Substitutions in a nanobody against SsrA-binding protein

The target is bacterial SsrA-binding protein: MAAPVILNRKALHDYAILERYVGGLVLTGPEVKSLRAGAAHLQEAFCTFKEGELYLVNLYIAPYERAGYVEQAARRPRKVLLTRAELERLRGRLTQKGLTLIPLKLFFSERGWAKVELGLAEGKRKYDKRQALREREERREMERLQKRYRA

The starting nanobody, numbered sequentially along its chain, is: EVQLLESGGGLVQPGGSLRLSCAASGRTFSIYVMGWFRQAPGKGREFVATIFVRVGTAYYGDSVKGRFTISRDNSKNTAYLQMNSLRAEDTAVYYCAAMVVVESSLNNPEYYDYWGQGTQVTVSS

Modelled complex:
């Protein structure tokens, strides 16, 4: 009974993904329970820096039914944990116009920690057609993962 | 691996009510999301409602919000669609669908992994 993976396949249609990062996601206990129940989605979520730290904003995690959880907190910003080197690189890259950092999937590590895969992304209108072929291969790999989980 | 069976469709007058059921069987422990879509003749599948089955949070299409309620009974592996204040525009084949891989676009039929065969709902005087 593996924990679910929450995907954001729409992002792969909308963006060219230039680089990928995996970070820890700081959640409350009720949020972990909802995420293990698959009750989350990444639509319109993105990362931003605030006071030197990286936050995933607009991530939706459904209130856990028995916790009496307030709905407004369902989209609270959540801190993302990356290495200092990764944070410095991303801060530099995100000064470039047209780049954004978006979540591609949520999952749990084997040790049970909530993780987010992030994509440094550019809108596909600016994307070179040669790069589209490589992204199609990545998309096919994501589809294989979906098929594997569906079995 | 998962089978879905809709029931409860039929003929109903405008303003009436109908309750659809979708019973899941097979590897039901893998289901995270159940939803309803509908298809009128000559149209694509329209999102109606969806629910995170393990927590009970639900979402609705704009055309049915306030009139339809999706719910679930996990002991029976069944989702329900209560349809009230029915209109002629609600006439369609209603399909149950399930996600075993959670996709963030809950209203996109392409991301639902399993589908029922559909049940007809006809709203007519």
């Amino acid at each position: 009974m593996a924990a679910p993976v929450i995907l954001n396949r729409k992002a792969l249609h909308d963006y060219a993904i230039l680089e990928r990062y995996v970070g820890g996601l700081v959640l409350t206990g009720p949020e972990v329970k909802s995420l293990r129940a698959g009750a989350a989605h990444l639509q319109e979520a993105f990362c931003t820096f605030k006071e030197g730290e990286l936050y995933l904003v607009n991530l939706y995690i459904a209130p856990y039914e028995r916790a009496g959880y307030v709905e407004q907190a369902a989209r609270r910003p959540r801190k993302v944990l990356l290495t200092r080197a990764e944070l410095e690189r991303l801060r530099g890259r995100l000064t470039q116009k047209g780049l954004t950092l978006i979540p591609l999937k949520l999952f749990f590590s084997e040790r049970g920690w909530a993780k987010v895969e992030l994509g440094l992304a550019e809108g596909k209108r600016k994307y070179d057609k040669r790069q589209a072929l490589r992204e199609r291969e990545e998309r096919r790999e994501m589809e294989r993962l979906q098929k594997r989980y569906r079995a | 691996e998962v089978q879905l069976l809709e029931s409860g469709g039929g003929l109903v007058q405008p303003g009436g009510s109908l309750r659809l059921s979708c019973a899941a069987s097979g590897r039901t422990f893998s289901i995270y999301v159940m939803g309803w879509f509908r298809q009128a003749p000559g149209k694509g599948r329209e999102f109606v409602a969806t629910i995170f089955v393990r927590v009970g949070t639900a979402y609705y299409g704009d055309s049915v919000k306030g009139r339809f309620t999706i719910s679930r009974d996990n002991s029976k592996n069944t989702a329900y669609l209560q349809m009230n204040s029915l209109r002629a525009e609600d006439t369609a084949v209603y399909y149950c669908a399930a996600m075993v891989v959670v996709e963030s676009s809950l209203n996109n039929p392409e991301y639902y992994d399993y589908w029922g065969q559909g049940t007809q709902v006809t709203v007519s005087s």

All structures and outcomes here are computed predictions, with no experimental check.

The first mutant changes nanobody Phe52 to Tyr in CDR2 and Leu106 to Phe in CDR3. Note that the pair improves predicted affinity. Tyr52 lies against target Gly38 and Ala39 as Phe did, while Phe106 packs against target His41, which Leu only grazed. Nanobody Ser104 also gains a backbone hydrogen bond to target Gln43. An aromatic ring plausibly suits the histidine, though either substitution could be responsible. Both are carried forward.

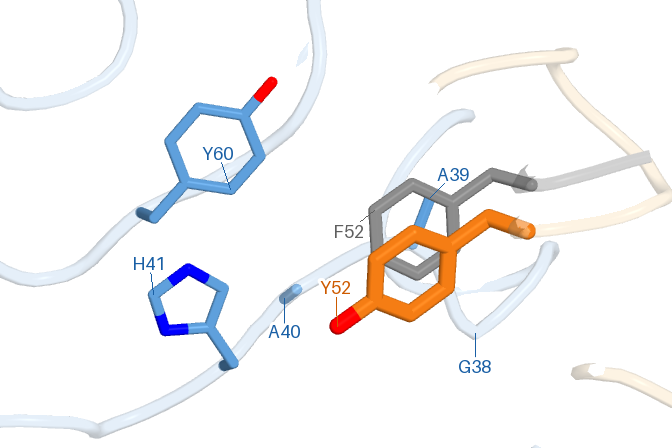
Phe52 to Tyr near target Gly38, Ala39 and His41, with the old side chain gray, the new one orange and target residues blue. Each close-up shows one of several predicted models, with close polar atoms joined by dashes; only those that persist from model to model count as bonds in the text.

Once Phe106 is changed to Thr, the predicted interaction is greatly undermined. The packing on target His41 disappears, as does the bond from nanobody Ser104 to target Gln43. Threonine is probably too short to reach this surface, and Phe stays.

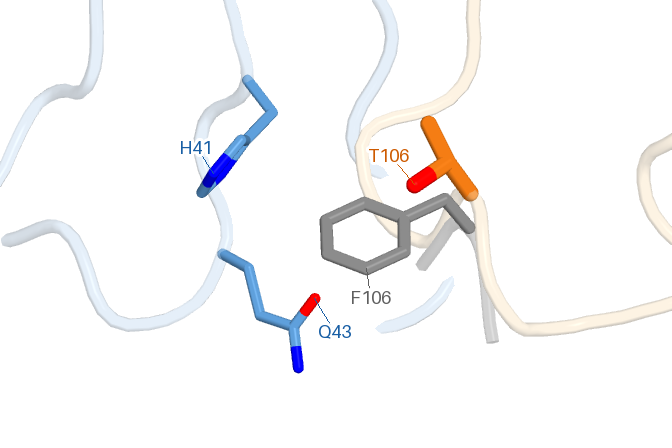
Phe106 to Thr, with target His41 and Gln43.

Our model suggests that Tyr52 to Met, together with Glu103 to Tyr in CDR3, severely hinders recognition. Glu103 had a salt bridge with target Arg9, which tyrosine cannot form, and Met52 removes the ring beside target Gly38 and Ala39. The mutant cannot be placed reliably on the target, so its contacts are unknown. Neither substitution is kept.

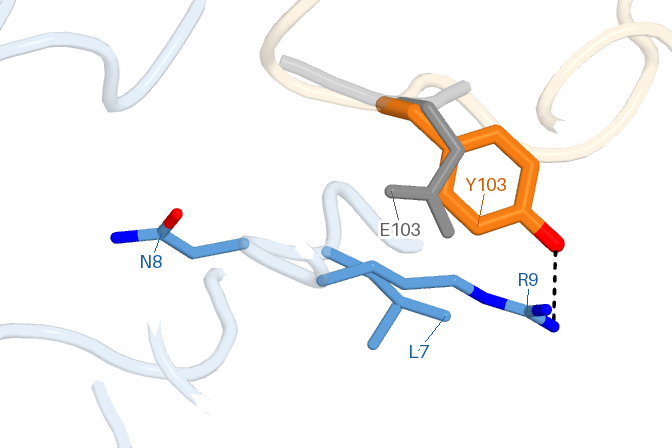
Glu103 to Tyr, with target Leu7, Asn8 and Arg9.

Changing Val102 to Lys in CDR3 sharply weakens predicted affinity and leaves no trustworthy binding arrangement. Valine rests against target Ile6 and forms a backbone hydrogen bond with target Leu7. A long, charged side chain is likely a poor match for this hydrophobic spot, so Val remains.

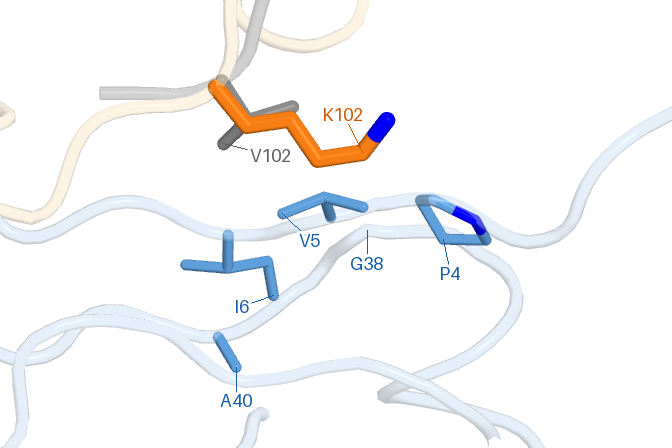
Val102 to Lys, with target Pro4, Val5, Ile6 and Gly38.

Once Tyr59 in CDR2 becomes His, the modelled interaction is strengthened. Tyr59 was hydrogen-bonded to target His41, whereas His59 packs against target Tyr60. Nanobody Thr57 now meets target Ala62, although Tyr52 loses touch with target Gly38 and Val101 with target Leu7. The smaller ring may let CDR2 settle more closely on this target loop. His59 joins the best design so far.

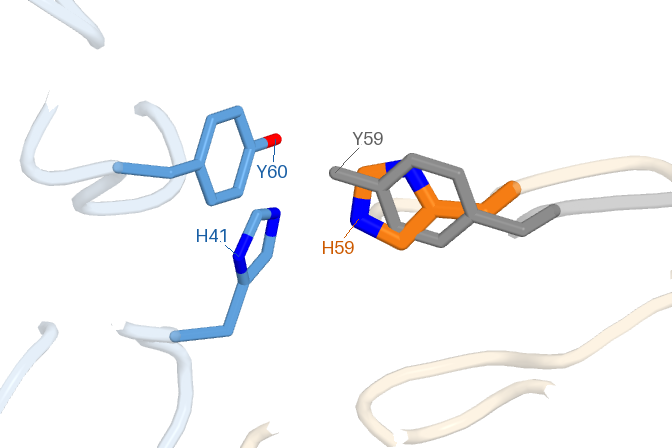
Tyr59 to His, with target His41 and Tyr60.

The model suggests that Val102 to Met with Ser104 to Leu strongly hinders recognition. Met102 keeps valine's contacts and also reaches target Gly38. Ser104 was hydrogen-bonded to the backbone of target Leu7 and Leu42. Leu104 makes backbone bonds there and spreads onto target Asn8 and Lys10, but has no hydroxyl to offer. Meanwhile, nanobody Glu103 loses its bond to the backbone of target Arg9, and Tyr111 loses contact with that arginine. The added bulk may disturb neighboring contacts, and the pair is dropped.

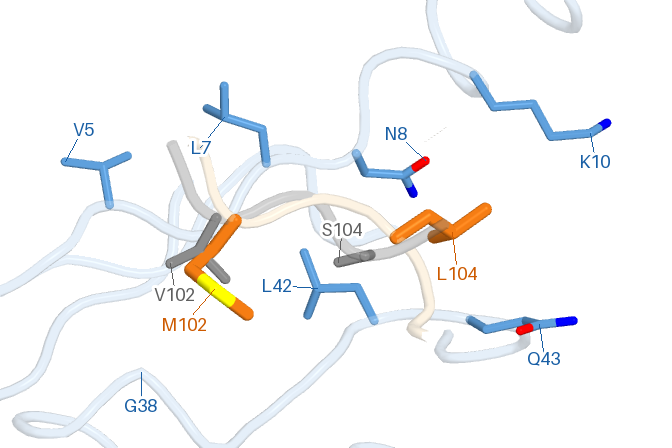
Ser104 to Leu and Val102 to Met, with target Leu7, Asn8, Lys10, Gly38, Leu42 and Gln43.

Next, Glu103 to Asp and Ser105 to Asp together improve predicted affinity. Asp103 preserves the packing on target Leu7 and Arg9, the bond to Arg9's backbone and the salt bridge. Asp105, like serine, only brushes target Lys10 and Gln43. These contacts do not explain the gain, though extra negative charge near the lysine may help. Both are carried forward.

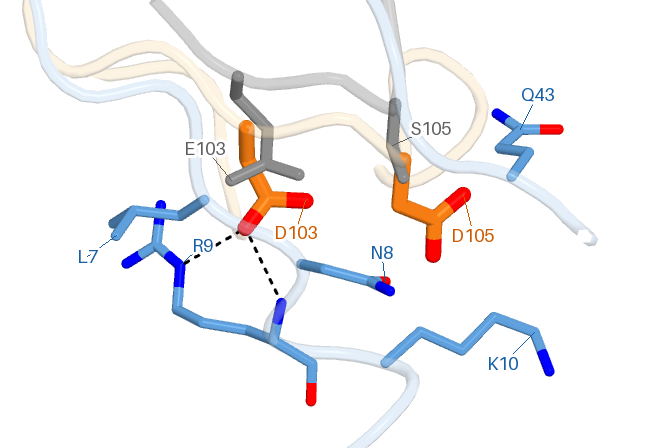
Glu103 to Asp and Ser105 to Asp, with target Leu7, Arg9, Lys10 and Gln43.

Once Arg54 to Lys in CDR2 and Ser104 to Gly are made, the predicted interaction is undermined. Lys54 touches target Ala37 as arginine did, but Gly104 loses serine's hydrogen bonds. The nanobody shifts, gaining CDR2 contacts while Phe106 leaves target His41. Losing the serine anchor seems the likelier cause, and neither substitution is retained.

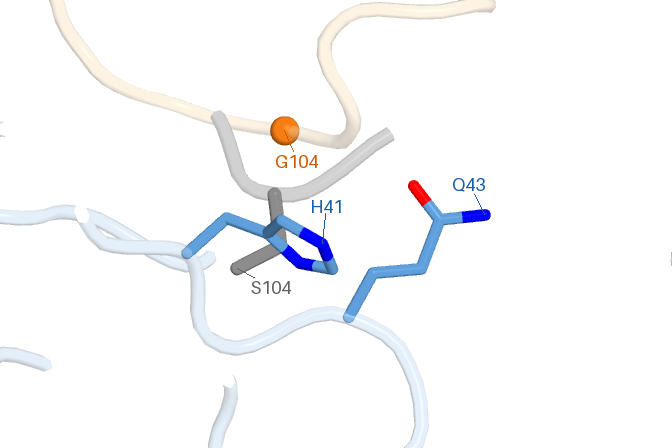
Ser104 to Gly near target His41 and Gln43, with the old nanobody laid onto the new pose.

Our model suggests that Ser104 to Leu with Asn108 to Gln greatly hinders recognition, with no dependable placement on the target. Asn108, in CDR3, had no stable target contact, so suspicion falls on the leucine, common to both this mutant and an earlier poor one. The pair is discarded.

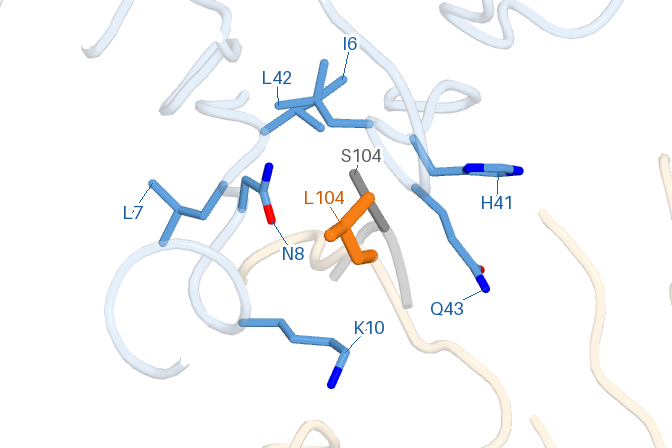
Ser104 to Leu, with target Leu7, His41, Leu42 and Gln43.

Changing Val102 to Leu and Pro109 to Asp leaves predicted affinity about as it is. Leu102 keeps the contacts with target Ile6 and Leu7 and adds target Gly38, while CDR3 position 109 makes no lasting contact either way. A somewhat larger hydrophobic residue appears tolerable at 102, but the best design so far is unchanged.

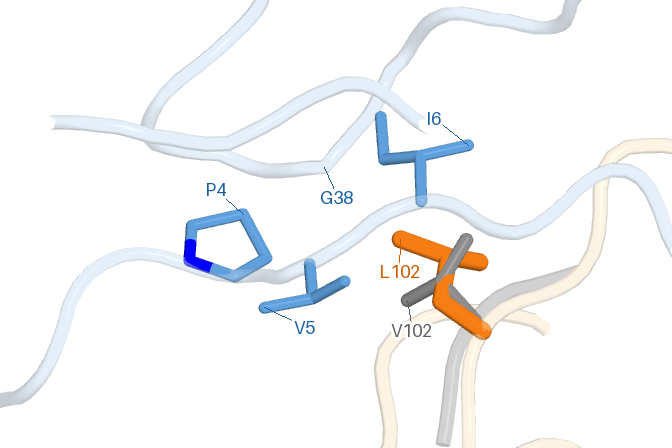
Val102 to Leu, with target Pro4, Val5, Ile6 and Gly38.

With Asp103 to Thr and Asp105 to Gln, the modelled interaction is badly undermined. Thr103 still touches target Arg9 but forms neither the salt bridge nor the bond to its backbone. Gln105 packs against target Lys10, yet the nanobody shifts and Ser104 loses much of its hydrogen bonding. Removing both negative charges beside these basic residues probably loosens the loop, so the aspartates stay.

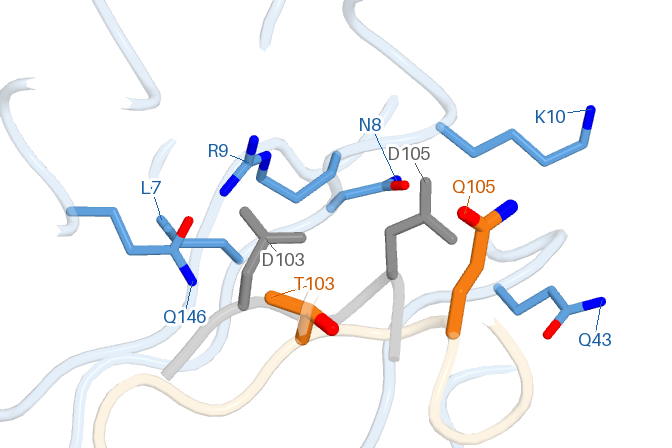
Asp103 to Thr and Asp105 to Gln, with target Leu7, Arg9, Lys10 and Gln43.

The model suggests that Val33 to Leu in CDR1, with Asp103 to Glu, has little effect on recognition. Leu33 just reaches target Gly38, where valine had no stable contact, and Glu103 reproduces aspartate's interactions with target Leu7 and Arg9. Charge seems to matter more than length at 103. The pair is not adopted.

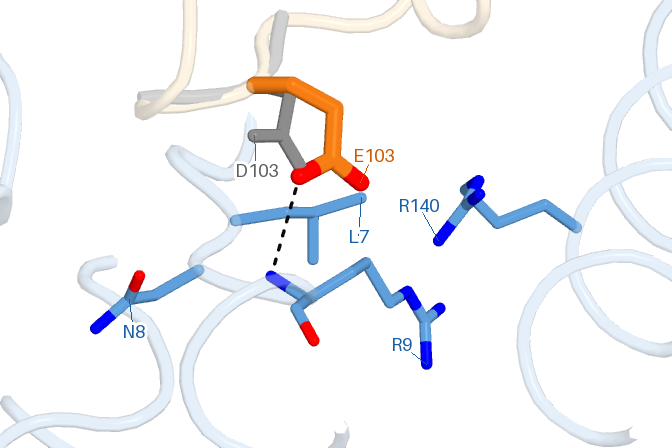
Asp103 to Glu near target Leu7, Arg9 and Arg140, with the old nanobody laid onto the new pose.

Note that His59 to Tyr with Asp103 to Ser greatly weakens predicted affinity. Tyr59 only skims target His41 and Tyr60, and nanobody Thr57 leaves target Ala62. Ser103 gives up the salt bridge and hydrogen bond to target Arg9. Since this both reverses a favorable substitution and removes the acid, each may contribute. Neither is kept.

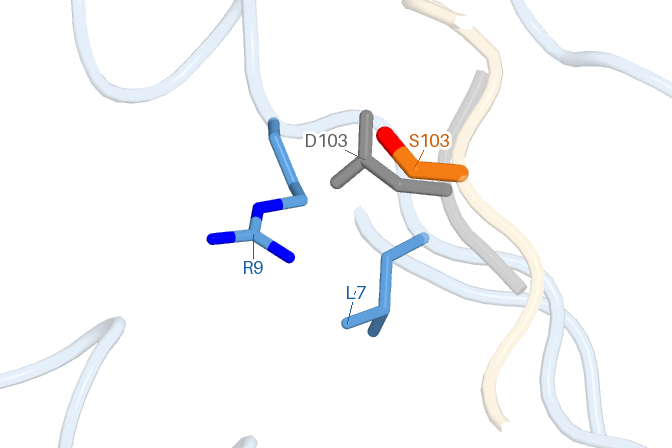
Asp103 to Ser near target Leu7 and Arg9, with the old nanobody laid onto the new pose.

Once Ser104 alone is changed to Pro, the predicted interaction is severely undermined. Proline retains contact with target His41 but none of serine's bonds to target Leu7, Leu42 and Gln43. The nanobody moves, and its His59 and Thr57 lose their partners. Proline has neither a hydroxyl nor a backbone NH to donate, which likely explains the damage. Ser104 stays.

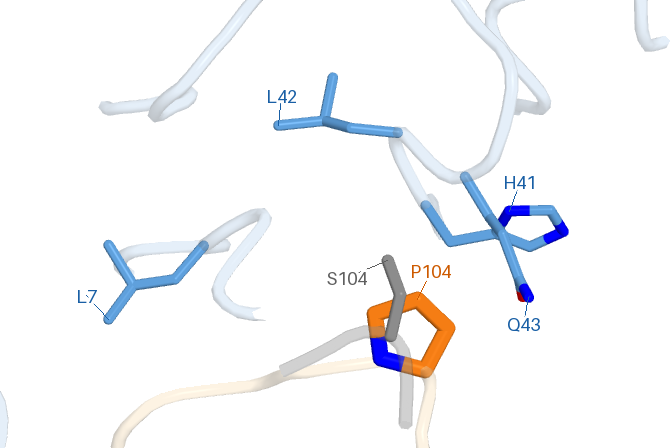
Ser104 to Pro near target Leu7, His41, Leu42 and Gln43, with the old nanobody laid onto the new pose.

Our model suggests that Asp103 to Leu with Ser104 to Ile strongly hinders recognition, and no reliable complex emerges. These hydrophobic side chains cannot supply the charge that met target Arg9 or the hydroxyl beside target Leu7 and Leu42, a plausible reason for the result. Both are set aside.

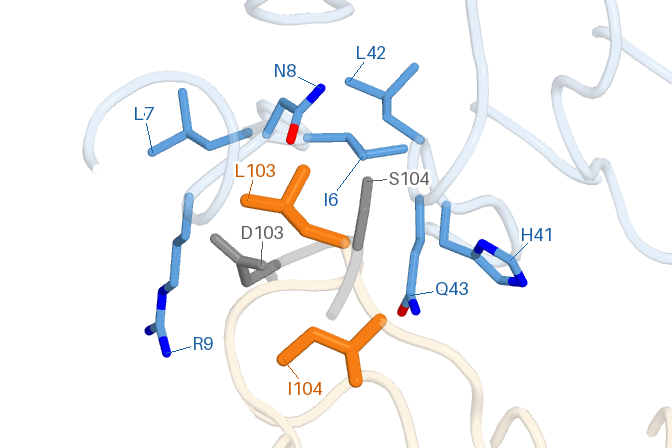
Ser104 to Ile and Asp103 to Leu, with target Leu7, Arg9, His41, Leu42 and Gln43.

Changing Tyr32 to Met in CDR1 leaves predicted affinity essentially as it is. Both residues lie against target Pro4 and Ala37, suggesting that this patch needs nonpolar contact more than an aromatic ring. With no clear gain, Tyr32 is retained.

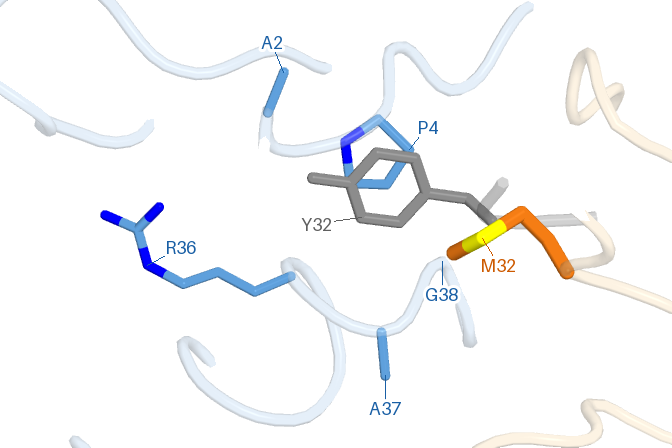
Tyr32 to Met, with target Pro4, Ala37 and Gly38.

Once Ser104 to Thr and Phe106 to Trp are made, the modelled interaction is greatly undermined. Thr104 preserves serine's hydrogen bonds, and Trp106 packs against target His41 and Gln43 as Phe does, so the contacts do not account for the drop. The extra methyl group or the larger ring may fit poorly. Neither is carried forward.

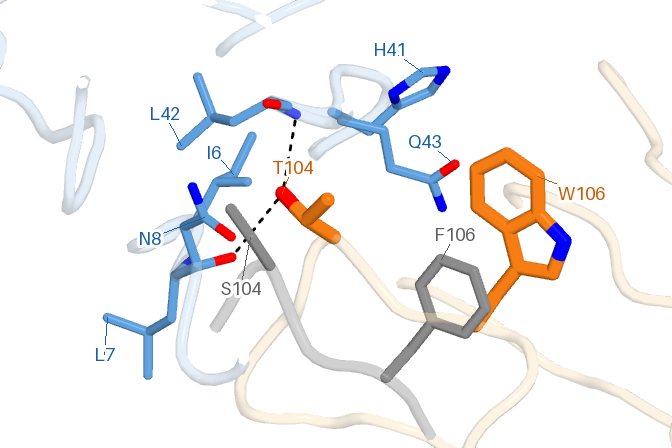
Ser104 to Thr and Phe106 to Trp, with target Leu7, His41, Leu42 and Gln43.

The best design overall carries Phe52 to Tyr, Tyr59 to His, Glu103 to Asp, Ser105 to Asp and Leu106 to Phe. It is predicted to bind far better than the starting nanobody, with a confidently modelled interface. Its sequence is: EVQLLESGGGLVQPGGSLRLSCAASGRTFSIYVMGWFRQAPGKGREFVATIYVRVGTAHYGDSVKGRFTISRDNSKNTAYLQMNSLRAEDTAVYYCAAMVVVDSDFNNPEYYDYWGQGTQVTVSS

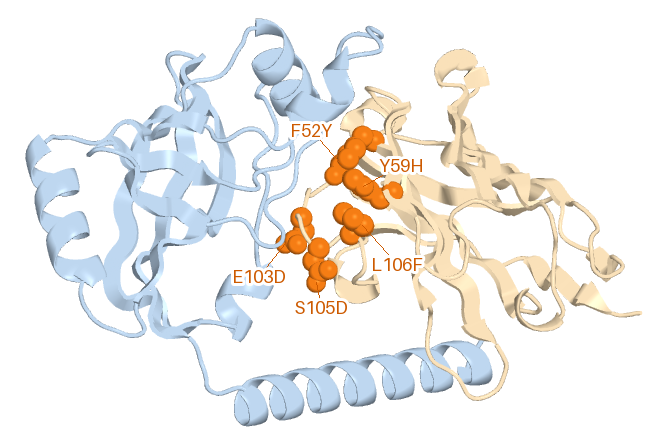
The whole final complex, with the target pale blue, the nanobody pale orange and side chains that differ from the start as orange spheres.

Against this target, the predictions favor a CDR3 that bonds to the backbone around target Leu7 and Leu42. They favor Val or Leu at nanobody position 102 against target Ile6, Asp or Glu at 103 for target Arg9, Ser at 104, and Phe at 106 against target His41 and Gln43. Asp105 near target Lys10 may help, though it was never tested alone. In the final model, nanobody Asn107 also hydrogen-bonds to target Gln43, and Glu110 forms a salt bridge with target Arg140.

Outside CDR3, the predictions favor His59 against target Tyr60 and accept Tyr52 beside target Ala39, with Tyr or Met at 32 covering target Pro4 and Ala37. They argue against Lys at 102, Thr at 106, an uncharged residue at 103 and any of the replacements tried for Ser104. Most of the evidence at 103 and 104 comes from paired substitutions, but it consistently favors keeping an acid and a serine side by side.